# Side-chain replacements in a minibinder for molybdopterin synthase

The target is the catalytic subunit of molybdopterin synthase from a gammaproteobacterium, an enzyme of molybdenum cofactor biosynthesis. The site combines an exposed β-strand with neighboring helices and loops.

Target sequence: MHIKICPEAFNPWSEVADYPTHSKMKPGSYGACSVFVGFMRDFNLGDKVRCMELEHYHGMTEKLLTEHAEKVNQQYDLAELLIMHRVGMIYPQDPIVLVAAWSAHRAEAFDGCRDMMEYLKAKATFWKRESLEDSEDQRWVDNRKAMS

Starting sequence of the 92-residue binder: MEKNIGGYIVKIELIETENGNELLLSVASIKKSKGRTHESFNMELKKEVAKKIMKDLLEEVKKAKSEEDVKEIVKEILEKYLDEILEDGKKR

Modelled complex:
Amino acid sequence: MHIKICPEAFNPWSEVADYPTHSKMKPGSYGACSVFVGFMRDFNLGDKVRCMELEHYHGMTEKLLTEHAEKVNQQYDLAELLIMHRVGMIYPQDPIVLVAAWSAHRAEAFDGCRDMMEYLKAKATFWKRESLEDSEDQRWVDNRKAMS
Amino acid sequence: MEKNIGGYIVKIELIETENGNELLLSVASIKKSKGRTHESFNMELKKEVAKKIMKDLLEEVKKAKSEEDVKEIVKEILEKYLDEILEDGKKR
């Protein structure tokens, strides 16, 4: 399993494609891979969003993610679990999060990927700062919605 | 429960999750103007640890002098309770 907090942009599709070649997964040991990619949208709650900045708590965020990822890996009997999360300055269309789960059968891959993504949304320790262009209304920014 | 402190709102809300009822801890800046930045932090927590964190947050955030102070206060309080936060998902 691998977890990376990324201060620079990454290409989630190449990361998923390349990961099996660098992992210790046995060829033929998996029959499914479930992938979730979250992107930055140019809108939030009716507002046009110019950019955003994500900060994490060094050490704490990684520990929370690692502890849960280990639990997910065991609970769903995954062959591998890859998690990448962007931080720093983020612009519309940039990938923010990648969760990829490999397993023998599709149910475990779906369930493990979803479980891990829900944990990221609910419990990962990120500060989010959005820079807005124009808004007719001011509303609360919900970090859970921004990550789904 | 909700408190407005120094241009931030600190609140706890009851929410329904896959693990039952939990509390959502929110710390967010208040924005009402076009083109302004808006900053937030949210974390879902089990009831007992959320109560401890909220109590400490209310005491310490009122001492904050800047945005950086608020972020540091949140960090220190989460670190204080990190073992309890991690225990929420562990089985014996």

Initially, the binder's fourth strand pairs with the target strand running from Thr125 to Leu132, while its second helix lies across target Tyr57, Met60 and Leu64. All structures and binding effects here are computed rather than measured, and may be mistaken. Each design modifies the running best, at first the starting binder, and every replacement is in the binder.

## 1. His38 to Asn, Met43 to Gln, Glu79 to Met

With these replacements in place, predicted binding is far weaker than for the starting binder. Previously, His38 paired through its backbone with target Glu130, Met43 lay against target Lys123 and Thr125, and Glu79 touched target Met60. The variant cannot be placed reliably on the target, so its contacts offer no explanation. The starting binder is retained.

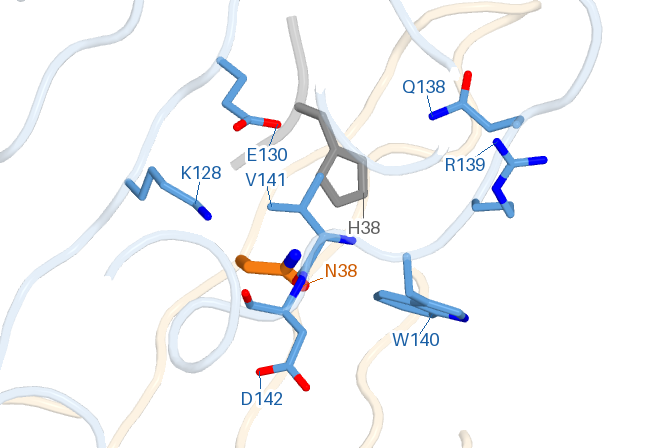
His38 to Asn is overlaid on the earlier pose near target Lys128, Glu130 and Trp140, with the old side chain gray, the new one orange and target residues blue. In every panel, a dashed line is a polar contact in that particular model; the text goes by what most predictions agree on, which may be fewer bonds.

## 2. Ile30 to Val, His38 to Arg

If these replacements were made, binding would probably improve. Arg38, on the fourth strand, keeps the backbone pairing with target Glu130. It adds salt bridges to target Asp47 and Glu130, a hydrogen bond to the Asn44 backbone, and packing against Leu45 and Leu132. A long, positive side chain appears to suit this acidic patch. Loop position 30 makes no lasting contact before or after, so arginine is the likelier cause, though it is not tested alone. Both replacements are carried forward.

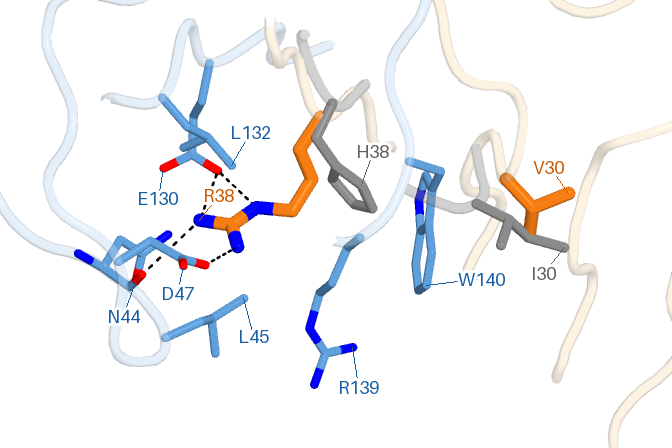
Ile30 to Val and His38 to Arg are shown with target Asn44, Leu45, Asp47, Glu130 and Leu132.

## 3. Lys75 to Gly, Leu78 to Ile

Against the running best, this pair is predicted to leave binding about unchanged. Both positions lie in the second helix. Gly75 trades lysine's packing against target Tyr57 for a backbone hydrogen bond to it, and Ile78 meets target Met60 as leucine did. The pose shifts, and the gains and losses may offset each other. Neither replacement is kept.

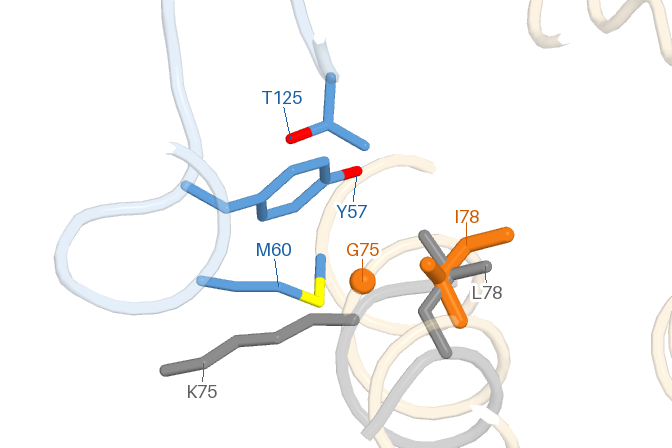
Lys75 to Gly and Leu78 to Ile appear beside target Tyr57, Met60 and Thr125.

## 4. Phe41 to Met, Glu67 to Gln

Phe41 to Met with Glu67 to Gln: predicted binding deteriorates. From the fourth strand, Phe41 spans target Tyr57, Thr125, Phe126 and Trp127, whereas methionine reaches only Trp127, and the binder shifts. A flexible chain plausibly fills this largely aromatic surface less well than a flat ring. Binder residue 67 also loses a marginal contact with target Arg129. The design is set aside.

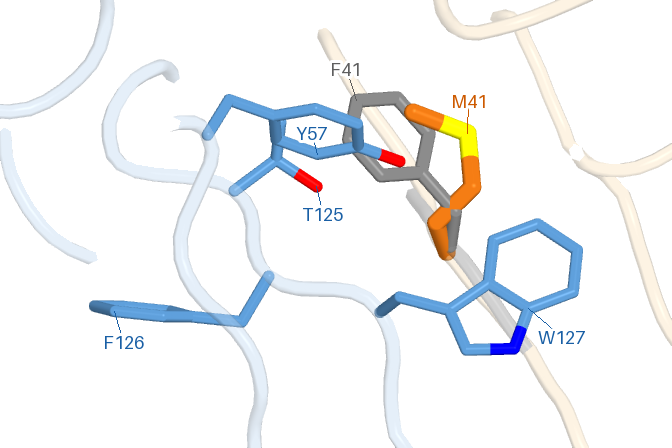
Phe41 to Met is shown against target Tyr57, Thr125, Phe126 and Trp127.

## 5. Arg38 to Gln, Leu78 to Phe, Leu86 to Phe

Introducing these replacements lowers predicted affinity. Gln38 retains only the backbone pairing with target Glu130, giving up arginine's salt bridges and packing. On the helix, Phe78 still touches target Met60, while Phe86 keeps target Glu67 but loses Leu64 and Lys71. The missing charge at position 38 is a reasonable explanation, although the bulkier helix residues may contribute to the altered pose. None is kept.

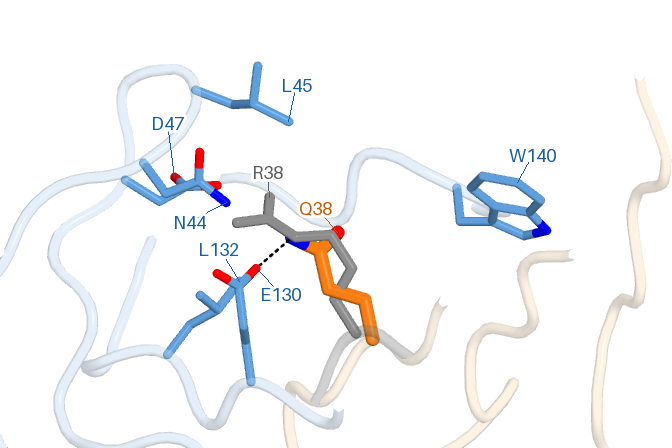
Arg38 to Gln is shown among target Asn44, Leu45, Asp47, Glu130 and Leu132.

## 6. Glu22 to Ala, Lys75 to Glu

With this pair in place, modelled binding is weaker than for the running best. Ala22, on the third strand, cannot form glutamate's salt bridge to target Lys123, although binder Asp88 takes up that partner. Glu75 still rests against target Tyr57, but its negative charge may be unwelcome near target Glu55. The effects cannot be separated, and the running best stands.

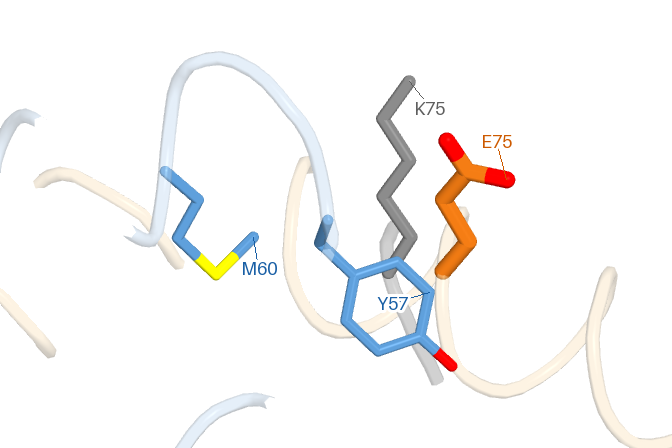
Lys75 to Glu appears next to target Tyr57 and Met60.

## 7. Phe41 to His, Glu68 to His

If these replacements were made, binding would probably be severely compromised. His41 still meets target Tyr57, Thr125 and Trp127, but no longer Phe126. Helix position 68 has no persistent target contact in either form. The contact changes are modest for so large an effect, which may reflect the cost of burying a smaller, polar ring in place of phenylalanine. Both are discarded.

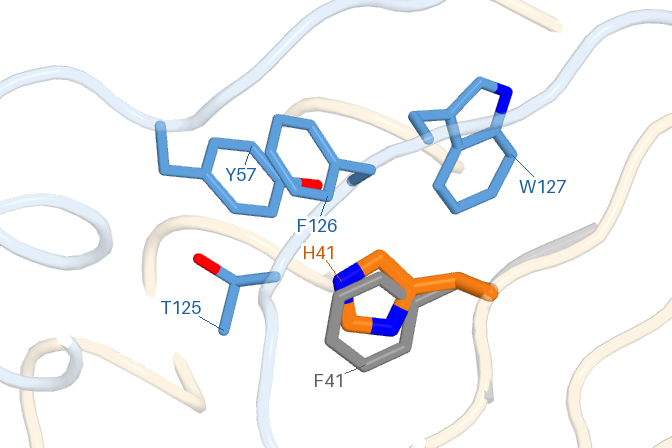
Phe41 to His is shown with target Tyr57, Thr125, Phe126 and Trp127.

## 8. Glu39 to Lys, Phe41 to Ser

Against the running best, these strand replacements are predicted to give a far poorer binder. No dependable pose emerges, so any explanation rests on the old contacts. Serine removes the ring that covered target Tyr57 and Trp127, and lysine puts a positive charge where Glu39 lay against target Arg129. Either could be disruptive, and neither is kept.

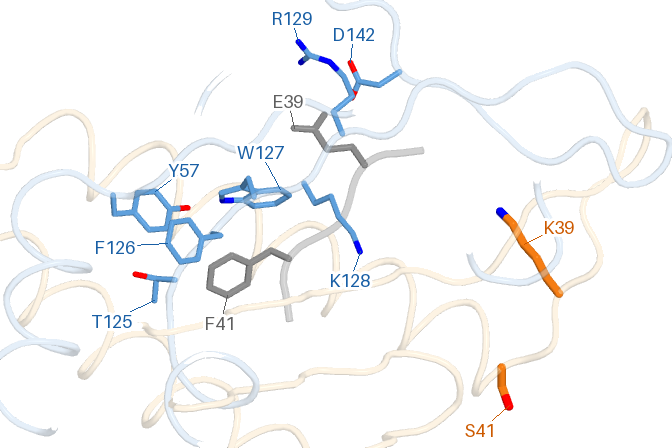
Glu39 to Lys and Phe41 to Ser are overlaid on the earlier pose near target Tyr57, Trp127 and Arg129.

## 9. Gly35 to Arg, Leu86 to Ile

Gly35 to Arg with Leu86 to Ile: predicted binding improves. Loop position 35 has no stable target contact with either residue. Leu86 touched target Leu64, Glu67 and Lys71, whereas Ile86 sits against Lys63 and Glu67. As the pose shifts, binder Lys90 gains a salt bridge to target Glu67, and binder Gly89 a backbone hydrogen bond to target Lys71. The branched side chain may seat the end of the helix more favorably. Both replacements are carried forward.

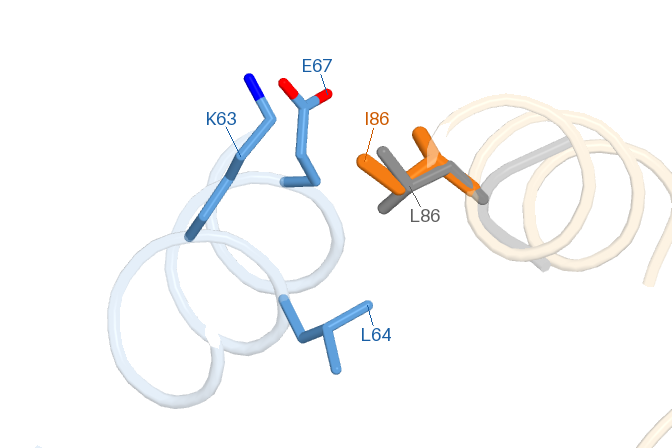
Leu86 to Ile is shown beside target Lys63, Leu64 and Glu67.

## 10. Glu39 to Ser, Leu82 to Tyr, Lys90 to Arg

Introducing these replacements raises predicted affinity. Ser39 gives up the salt bridge to target Arg129 but fits against both Trp127 and Arg129, and binder Glu67 now supplies that bridge. Tyr82 keeps leucine's contact with target Met60 but not Leu64. Arg90 preserves the bonds to target Glu67 and Lys71, despite approaching the positive Lys63. In the shifted pose, binder Leu25 reaches target Trp127, binder Arg36 reaches target Asp134, and binder Glu22 loses its salt bridge. The gain may come from this overall reseating, and no single replacement can be credited. All three are carried forward.

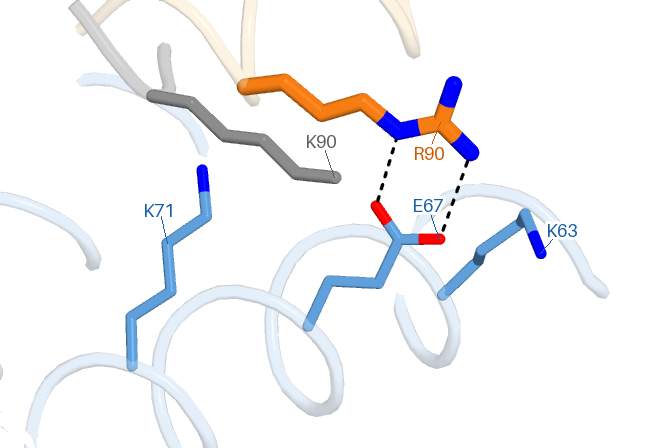
Lys90 to Arg appears with target Lys63, Glu67 and Lys71.

## 11. Gly89 to His, Arg92 to Asn

With these C-terminal replacements in place, predicted binding is about the same as for the running best. His89 hydrogen-bonds to target Tyr119, as the glycine backbone did, and adds packing against Leu64 and Lys123. Asn92 abandons arginine's contacts with target Tyr119, Ala122 and Lys123 for a backbone hydrogen bond to Lys71. The exchanges seem to cancel, and neither is kept.

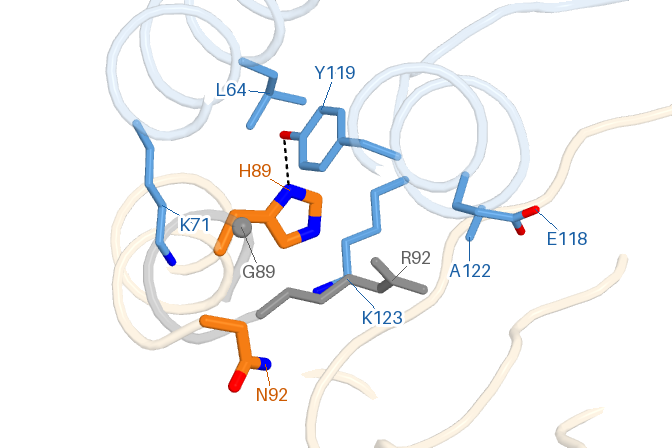
Gly89 to His and Arg92 to Asn are shown near target Leu64, Lys71, Tyr119 and Lys123.

## 12. Glu44 to Gln, Ile86 to Lys

If this pair were introduced, binding would probably be compromised. Gln44 reproduces glutamate's contacts with target Ala122 and Lys123, which run largely through the strand's backbone. Lys86 leaves target Lys63 and Leu64, where isoleucine sits in the running best, and touches Glu67 as the pose moves. Exchanging a hydrophobic side chain for a positive one near Lys63 seems the likelier cause. The design is dropped.

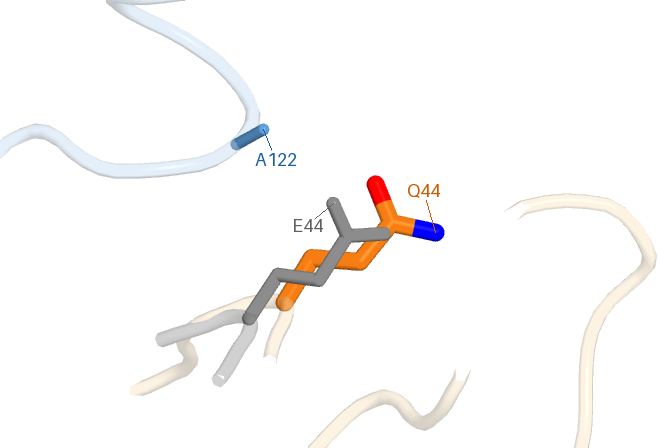
Glu44 to Gln is shown beside target Ala122.

## 13. Ser39 to His, Ile85 to Thr

Against the running best, this pair is predicted to leave a much poorer binder. His39 keeps target Arg129 but loses Trp127. On the helix, Thr85 only grazes the target Met60 that isoleucine rested on. The binder shifts, and its Ile86 and Gly89 lose contacts too. Crowding at the strand and reduced hydrophobic cover at the helix could both contribute. Neither replacement is kept.

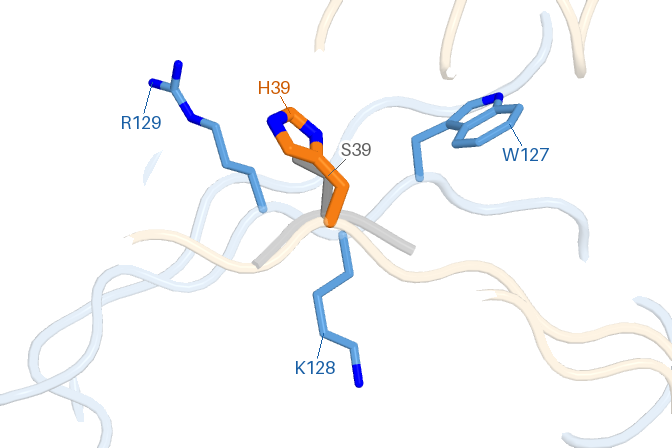
Ser39 to His appears against target Trp127, Lys128 and Arg129.

## 14. Ser39 to Trp, Ser40 to Asp, Ile85 to Trp

Ser39 to Trp with Ser40 to Asp and Ile85 to Trp: predicted binding deteriorates sharply. Trp39 extends beyond serine's contacts to target Glu53, Glu55 and Lys128, and Asp40 keeps the backbone pairing with Lys128. Trp85 leaves target Met60 for Leu64 and Lys123. Meanwhile, binder Arg36 and Arg38 lose hydrogen bonds to the target, and binder Arg35 approaches the like-charged target Arg50. The large rings may gain local contact by displacing the rest of the interface. The running best stands.

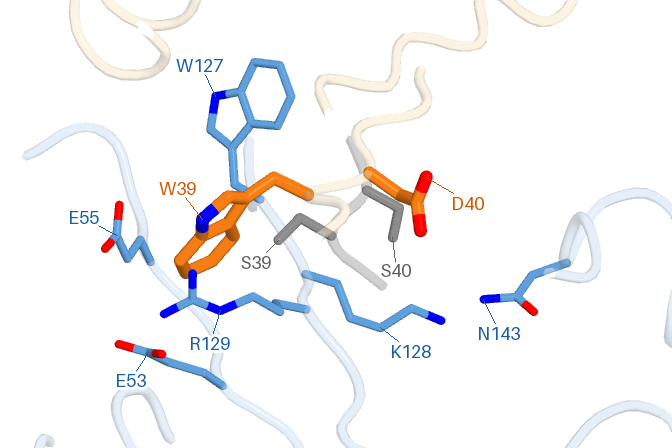
Ser39 to Trp and Ser40 to Asp are shown with target Glu53, Glu55, Trp127, Lys128 and Arg129.

## 15. Ser40 to Met, Val74 to Tyr

Introducing these replacements leaves predicted affinity essentially level. Met40 keeps the backbone pairing with target Lys128 and adds side-chain packing there. Tyr74 extends valine's contact with target Trp127 to Thr125. However, binder Leu25 loses target Trp127 and binder Phe41 loses target Tyr57, so the larger residues appear merely to redistribute contact. Neither is kept.

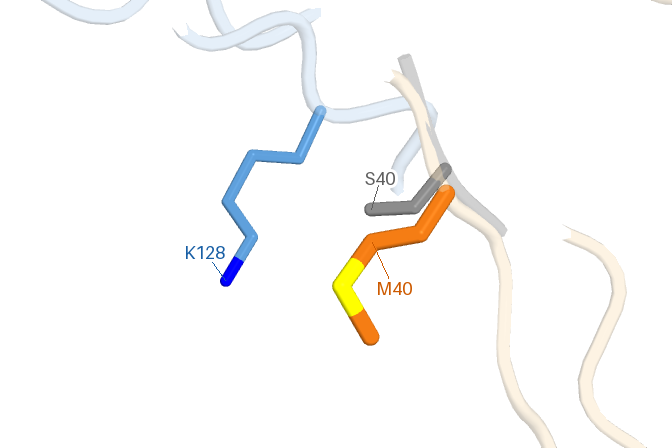
Ser40 to Met is shown alongside target Lys128.

## 16. Arg90 to Lys, Arg92 to Met

With this pair in place, modelled binding roughly matches the running best. Lys90 only brushes target Glu67 and Lys71, losing arginine's bonds but also its closeness to the positive Lys63. Met92 preserves the packing against target Tyr119, Ala122 and Lys123, and adds a backbone hydrogen bond to Lys71. This suggests that position 92 does not need a charge. The running best is retained.

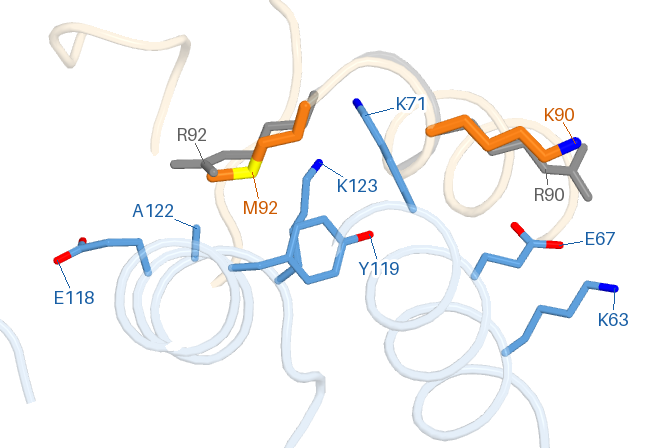
Arg90 to Lys and Arg92 to Met appear with target Lys63, Glu67, Lys71, Tyr119 and Lys123.

## 17. Thr37 to Lys, Lys71 to Leu

If these replacements were made, binding would probably weaken. Strand position 37 makes only glancing contact near target Glu130 with either residue. Leu71, in the binder's helix, still lies against target Trp127 but loses the salt bridge to target Glu55, which binder Lys75 picks up. Lysine probably suits position 71 because it offers both an aliphatic stem and a charged tip. Neither replacement is kept.

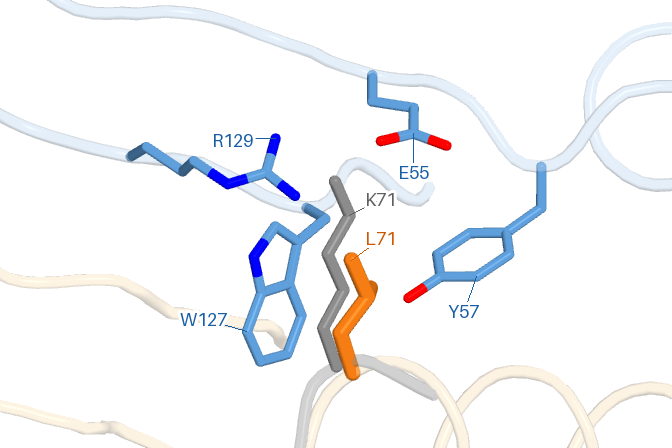
Lys71 to Leu is shown among target Glu55, Tyr57, Trp127 and Arg129.

## The final binder and what the target favors

Design 10 is the best overall, with a confidently modelled interface and far stronger predicted binding than the start. It carries Ile30 to Val, Gly35 to Arg, His38 to Arg, Glu39 to Ser, Leu82 to Tyr, Leu86 to Ile and Lys90 to Arg.

Final sequence: MEKNIGGYIVKIELIETENGNELLLSVASVKKSKRRTRSSFNMELKKEVAKKIMKDLLEEVKKAKSEEDVKEIVKEILEKYYDEIIEDGRKR

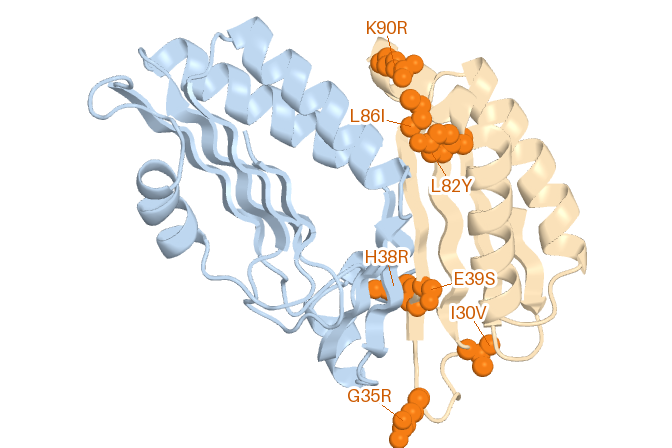
The whole final complex shows the target in pale blue, the binder in pale orange and side chains that differ from the start as orange spheres.

Because the replacements come in groups, preferences at individual positions are inferences. The predictions favor a binder strand that pairs through its backbone with target Ala122, Lys128, Glu130 and Leu132. On it, they favor phenylalanine at position 41 against target Tyr57 and Trp127, a small residue at 39, and arginine at 38 for the acidic patch of target Asp47 and Glu130, supported by binder Arg36.

Along the binder's helix, the predictions favor Lys71 opposite target Glu55, and hydrophobic or aromatic residues at 78, 82, 85 and 86 over target Met60 and Leu64, with isoleucine at the last two. Positions 40, 74, 89 and 92 appear more tolerant. The changes to avoid are smaller or polar residues at 41, bulky rings at 39, loss of the positive charge at 38 or 71, and lysine or phenylalanine at 86.